How can a small protein grip a surface where greasy side chains sit among charges and polar loops? The site on this target, a response regulator receiver domain-containing protein from Cryptosporangium, mixes leucines, a methionine and a tryptophan with groups that need new partners once their water is displaced.

The target sequence is MMKAFAPATTLAEPRVPTTGAQVLVIDDDPDIRAMLEWALSRSGLDVATAVDGRTGLAAASALRPDLIVLDVMMPGQSGLLVCDQLRRTSSTMTTPILMLSAAPTETNMAWGREAGANAFLAKPLSPALLTAHVHRMLDEGPATPPPWHAPRSR

The starting design, a 91-residue minibinder, is PPVDLSDRDFSFLERFLLPSPVIDKLKGEKWEEAREELGPDAGAVEIMKYVYEKIIEEHPEEFLEAFKKAKGASDEDVERAERIMRRVRRR

Co-folded model of the target and the binder:
């Protein structure tokens, strides 16, 4: 039993749990959601899914996942807007974000980085490569938010 | 206000134009100018909206052609894009 006053922010401990780490997948494609849920769960992760940006943002706030996999091209709300909103929200502003894109040009990746994404994978996906990236990002721990999200003194 | 595009209009345009190589090239060309114009405190989405507005203003025919070629864009989607373009060009 852990002591009640041993906070998770103790610097001597790893930041990324190896068991029970939770990943939220936000993608409107049901085949992608099913594939990611299967692959990531087999690798020992707890996986939640959301079908669009609105439900994804609500789930991120409610669950506070350790990492978010986020599709760029979703109907109704661009993944870039979702990423920007996650960085502006205190409960998710440091959550690592892996974006998925069918068009990962240097320009589009720069836009994603500007919005706060930490990594990109091209579609069509390799489940093995995606799983490796997710575990690497979990091992690296919380992301640094973009400078424009820094709180103003006052 | 520095940008007229709503989040809804931005998301609508982005959904169809993200894979367009013509729009990708124009986005790259205008991104540095947009960042300088809007300044260091502008957020990413504000810059991205500004870039789309500049493309619409300076390259309207290329913008519309890219939208017409976009996978899954219906005639109604093209009409919506044209309405957005008219609002942006009117200011």
């Amino acid at each position: 039993m852990m002591k009640a006053f041993a906070p998770a922010t103790t610097l001597a401990e790893p930041r990324v749990p190896t068991t029970g780490a939770q990943v939220l997948v936000i993608d409107d494609d049901p085949d992608i959601r099913a594939m990611l849920e299967w692959a990531l769960s087999r690798s020992g992760l707890d996986v939640a899914t959301a079908v669009d940006g609105r439900t994804g943002l609500a789930a991120a706030s409610a669950l506070r996942p350790d990492l978010i996999v986020l599709d760029v091209m979703m109907p109704g709300q661009s993944g870039l807007l979702v990423c920007d909103q996650l960085r502006r929200t205190s409960s998710t502003m440091t959550t690592p974000i892996l974006m998925l894109s069918a068009a990962p040009t240097e320009t589009n990746m720069a836009w994603g980085r500007e919005a706060g994404a930490n990594a990109f994978l091209a579609k069509p996906l390799s489940p093995a490569l995606l799983t490796a990236h997710v575990h690497r990002m979990l091992d690296e721990g919380p992301a640094t938010p973009p400078p424009w999200h820094a709180p103003r003194s006052r | 206000p520095p940008v007229d595009l709503s989040d809804r209009d931005f998301s609508f345009l982005e959904r169809f134009l993200l894979p367009s190589p013509v729009i990708d090239k124009l986005k790259g060309e205008k991104w540095e100018e947009a960042r300088e114009e809007l300044g260091p405190d502008a957020g990413a989405v504000e810059i991205m909206k500004y870039v789309y507005e500049k493309i619409i203003e300076e390259h309207p025919e290329e913008f519309l052609e890219a939208f017409k070629k976009a996978k899954g864009a219906s005639d109604e989607d093209v009409e919506r894009a044209e309405r957005i373009m008219r609002r942006v060009r009117r200011r």

All structures and binding effects here come from computation, and none is a laboratory measurement. Each trial mutates the incumbent, the best binder so far.

If the starting design acquires S11P and G43E, which way does binding move? Sharply downward, by prediction. In helix 1, binder S11 hydrogen-bonds to the backbone of target S78. Proline loses that bond and may also distort the helix. The new loop glutamate forms a salt bridge with target R88, but the pair still loses, and the starting design stays.

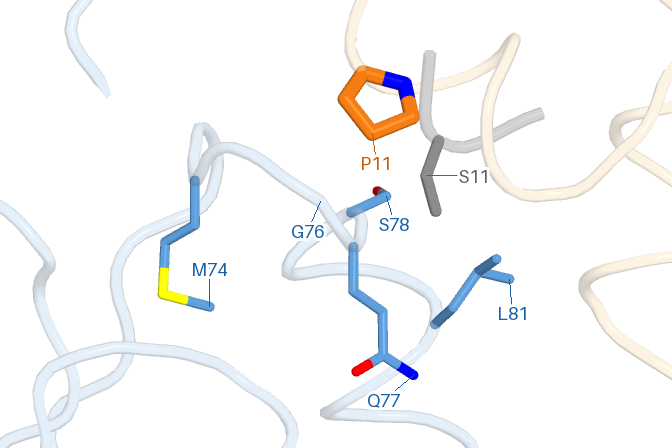
S11P is shown with the old side chain in gray, the new one in orange, and target M74, G76, Q77, S78 and L81 in blue. Only one of the repeated predictions is pictured each time, with dashes for its possible hydrogen bonds; some don't hold up in repeat predictions, and the text doesn't count them.

Are L18Y and M48V likely to strengthen binding? No, they are predicted to weaken it greatly. Tyrosine at binder position 18, in helix 1, still touches target V72, M73 and N108, but the backbone hydrogen bond to N108 disappears. In helix 3, the shorter valine keeps target W111 and no longer reaches target L80. Either loss could matter.

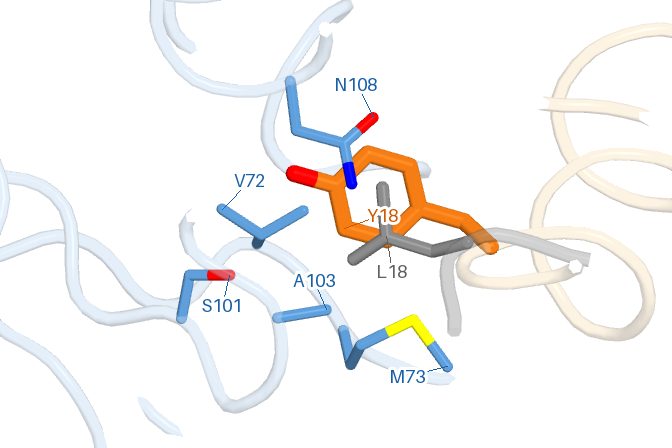
L18Y is shown beside target V72, M73, A103 and N108.

Would I regret ordering W31Q with R35S? Not really; predicted binding is about the same. In helix 2, glutamine replaces tryptophan's packing against target W111 with a hydrogen bond, while serine gives up the salt bridge to target E114. That bridge seems dispensable, unless the two changes offset each other. Neither is carried forward.

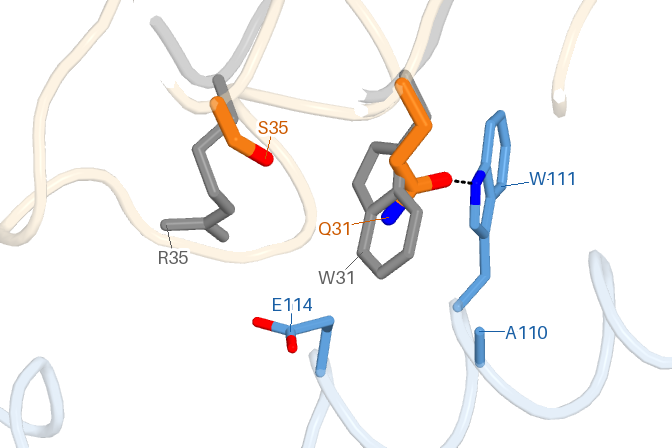
W31Q and R35S appear with target A110, W111 and E114.

Suppose the incumbent acquires P1M: where does binding go? Upward, the prediction says. Neither residue at the binder's N-terminus makes lasting contact with the target. Elsewhere, binder F10 gains target L80 and binder R35 loses its bridge to target E114, but the contacts do not clearly explain the improvement. P1M joins the incumbent.

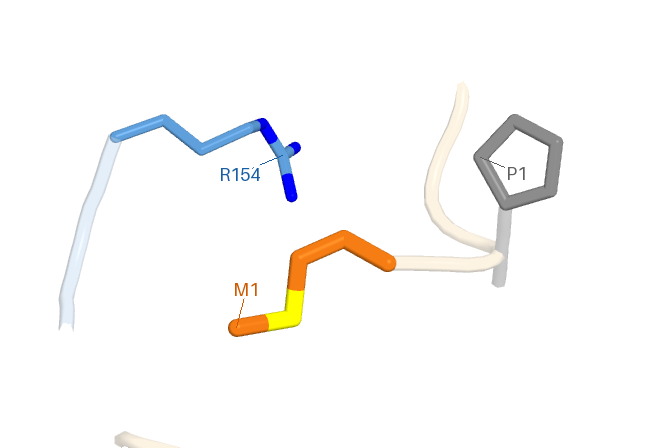
P1M is drawn with target R154.

Should D24L with A44D tighten binding? No, the computed result is far worse. In the incumbent, D24 in helix 2 hydrogen-bonds to target T105, and A44 in helix 3 rests against target E114. The mutant cannot be placed reliably on the target, so its contacts are unknown. Plausibly, leucine removes a useful hydrogen bond, aspartate brings like charges together, or both.

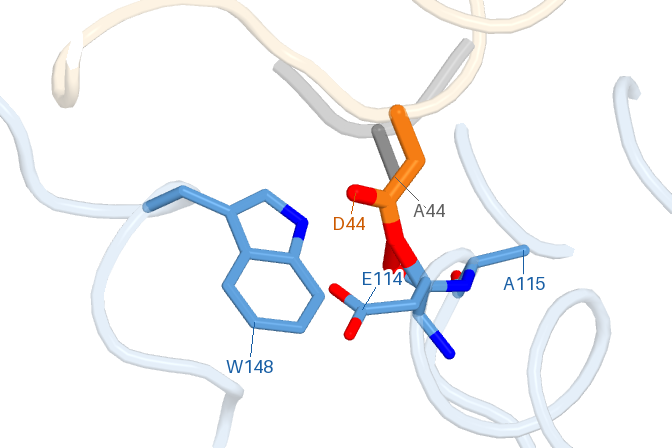
A44D is shown with target E114, A115 and W148.

Is F10L with E14L an order I would regret? Probably; modelled binding gets much worse. In helix 1, binder F10 spans target L80, L81 and W111, whereas leucine reaches only L81. Binder L14 lies more closely against target S78, L80 and W111 than the glutamate does, but binder L18 loses its backbone hydrogen bond to target N108. The helix may sit differently, though this trial cannot separate the two mutations.

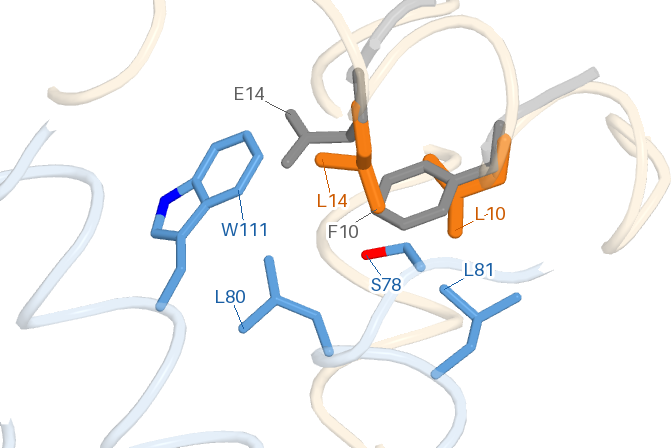
F10L and E14L appear with target S78, L80, L81 and W111.

Which direction does binding take with D24E and A44Q? Steeply downward, according to the prediction. No dependable arrangement of the complex emerges. Glutamate keeps the charge at binder position 24, but its extra carbon could spoil the hydrogen bond to target T105. Glutamine may also be too bulky for the place alanine occupies against target E114.

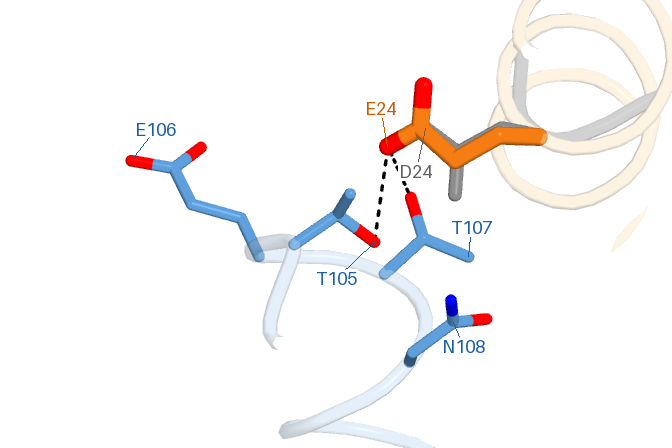
D24E is drawn beside target T105, E106, T107 and N108.

Is K27E alone likely to strengthen binding? No, it is expected to weaken it severely. From helix 2, binder K27 lies against target T107 and W111 and hydrogen-bonds to target N108. Lysine suits this job, with a long hydrocarbon stem and a tip that donates hydrogen bonds. Glutamate is shorter, oppositely charged and normally only an acceptor, which may be why the mutant has no trustworthy modelled position on the target.

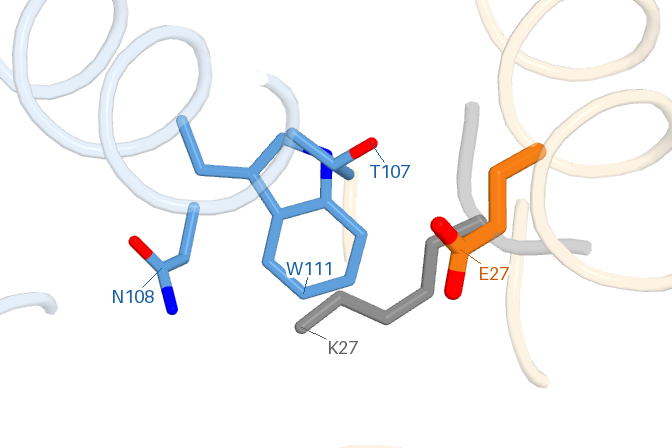
K27E is shown with target T107, N108 and W111.

Would ordering L18S with P19Y be cause for regret? No, predicted binding improves. Serine at binder position 18 gives up packing against target V72, A103 and N108, yet keeps target M73 and the backbone hydrogen bond to N108. In the adjoining loop, where proline only grazes target A103, tyrosine lies across target M73, A102 and A103. The ring seems to take over packing from the leucine, although neither mutation can be credited alone. Both join P1M in the incumbent.

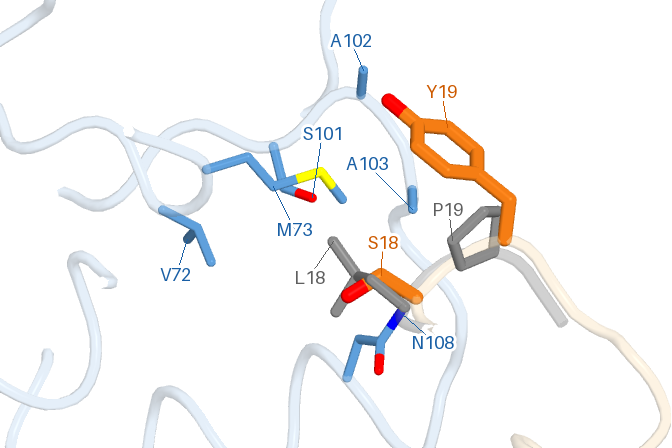
L18S and P19Y appear with target V72, M73, A102, A103 and N108.

If this incumbent takes F10L by itself, how does binding move? Far downward, in the computation. Leucine again holds target L81 while losing target L80 and W111. Salt bridges appear from binder R35 and E46 to target E114 and R88, respectively, without making up the difference. Here the mutation is isolated, and the likely lesson is that phenylalanine's broad ring covers a hydrophobic patch that leucine cannot span.

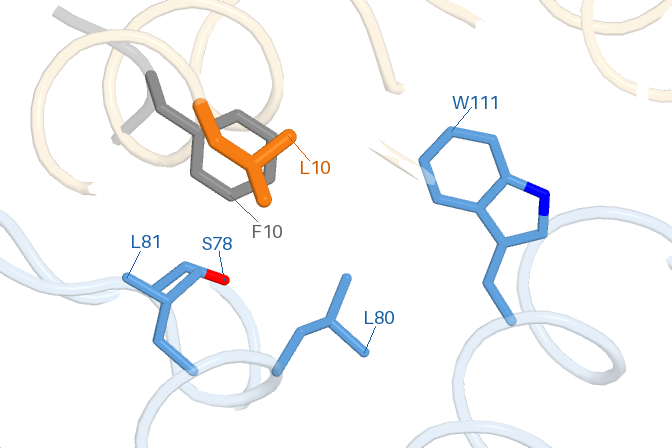
F10L is drawn with target S78, L80, L81 and W111.

Are W31F and M48V likely to improve the grip? No, predicted binding is much weaker. Both smaller side chains still meet target W111, and binder F31 keeps target E114, but binder F10 and E14 lose touch with that tryptophan. Trimming helices 2 and 3 may therefore disturb how helix 1 fits. M48V also occurs in an earlier losing pair, which makes it a suspect without isolating its effect.

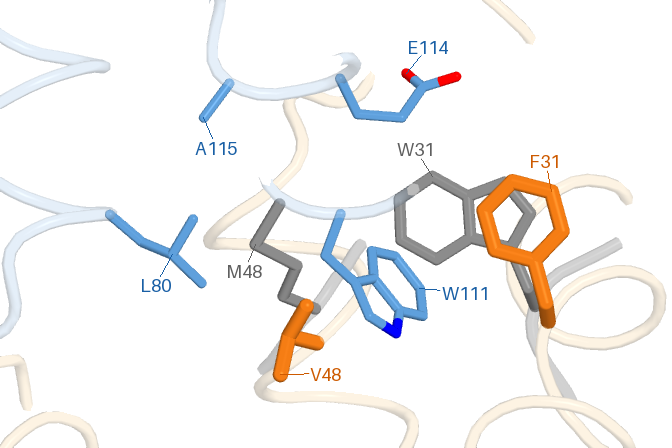
W31F and M48V are shown with target L80, W111, E114 and A115.

Would I be sorry to have ordered S11Y? Probably; computed binding drops a long way. The tyrosine spreads along target residues M74 through S78 and hydrogen-bonds to the backbone of M74. However, serine's bond to the target S78 backbone is gone, binder F10 and E14 lose target L80, and E14 also loses target W111. Proline forfeits the same hydrogen bond, suggesting that a small, well-placed hydroxyl is worth more here than broader contact.

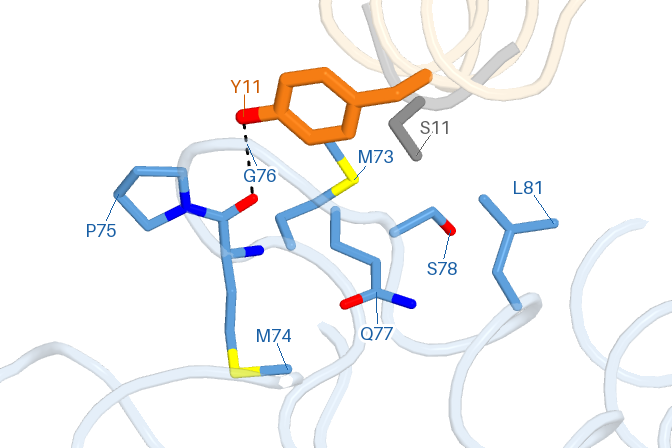
S11Y appears beside target M74, P75, G76, Q77 and S78.

Where does binding go if the incumbent acquires E14H? Probably nowhere; the prediction stays roughly flat. Histidine in helix 1 rests against target L80 and W111 just as glutamate does, while binder Y19 loses target M73. The negative charge at binder position 14 appears unnecessary, but with no clear gain the incumbent keeps E14.

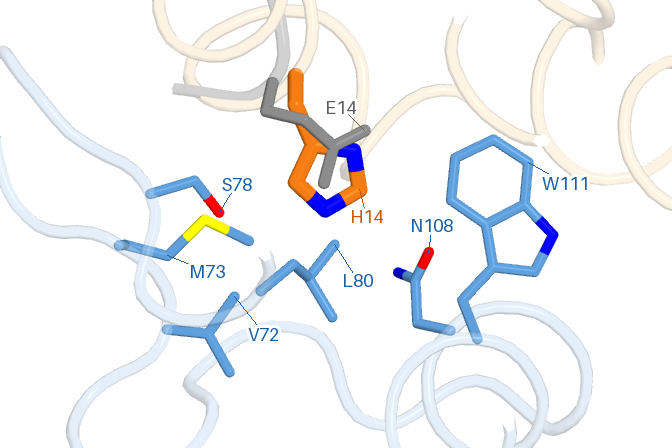
E14H is drawn with target M73, S78, L80 and W111.

Can D24H with D41Y be expected to strengthen binding? No, a large loss is predicted. Histidine touches target T105 and T107 but lacks aspartate's hydrogen bond to T105, and neighboring binder K27 loses its bond to target N108. In a binder loop, D41 only brushes target R152, and tyrosine finds no lasting partner. The broken hydrogen bonds are the likelier cause, though D41Y may contribute.

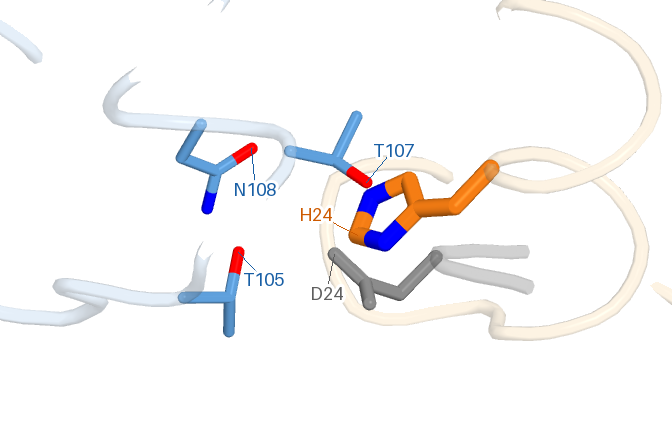
D24H is shown with target T105, T107 and N108.

Is A44G with Y52K a pair I would regret ordering? Probably; expected binding is far poorer. Both sit in helix 3. Glycine trades alanine's packing against target E114 for glancing contacts and may loosen the helix. Lysine still meets target W111, but offers a flexible, charged chain in place of an aromatic ring. Either could be responsible, and the incumbent stands.

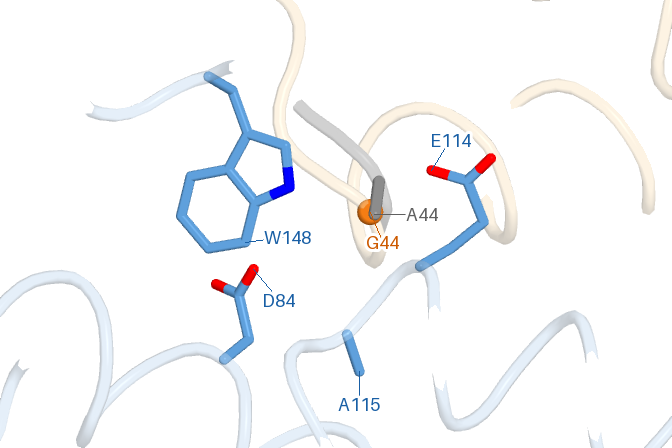
A44G appears with target D84, E114, A115 and W148.

The best design overall carries P1M, L18S and P19Y, and is predicted to bind far better than the starting design.

Its sequence is MPVDLSDRDFSFLERFLSYSPVIDKLKGEKWEEAREELGPDAGAVEIMKYVYEKIIEEHPEEFLEAFKKAKGASDEDVERAERIMRRVRRR

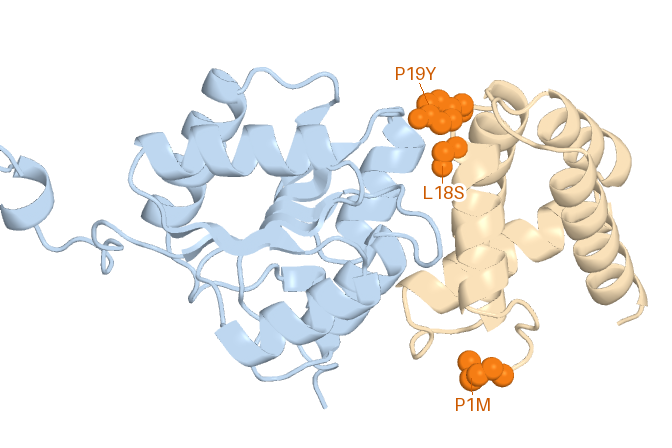
The whole final complex is shown with the target in pale blue, the binder in pale orange, and the side chains that differ from the start as orange spheres.

What, then, does this target want from a binder? The predictions favor a close fit around target L80, L81 and W111. The clearest preference is for an aromatic ring at binder position 10, which touches all three. Binder K27, W31, M48, V51 and Y52 also surround the tryptophan, while binder D7 and V45 cover target L81. Beside target M73, A102 and A103, the favored pairing is a small residue at binder position 18 with an aromatic one at 19. Methionine at binder position 1 is favored too, for reasons the contacts leave open.

The predictions also favor keeping the surrounding hydrogen bonds: binder S11 to the target S78 backbone, binder D24 to target T105, and both binder K27 and the backbone of binder residue 18 to target N108. There is latitude for histidine at binder position 14, and for glutamine at 31 together with serine at 35.

The binder changes most clearly disfavored are leucine at 10, a bulky ring at 11 and charge reversal at 27. Replacing binder D24 or A44, or shortening M48, also looks risky, though that evidence comes only from paired mutations. Extra salt bridges or broader loop contact do not rescue predicted binding in the designs that give up the central packing.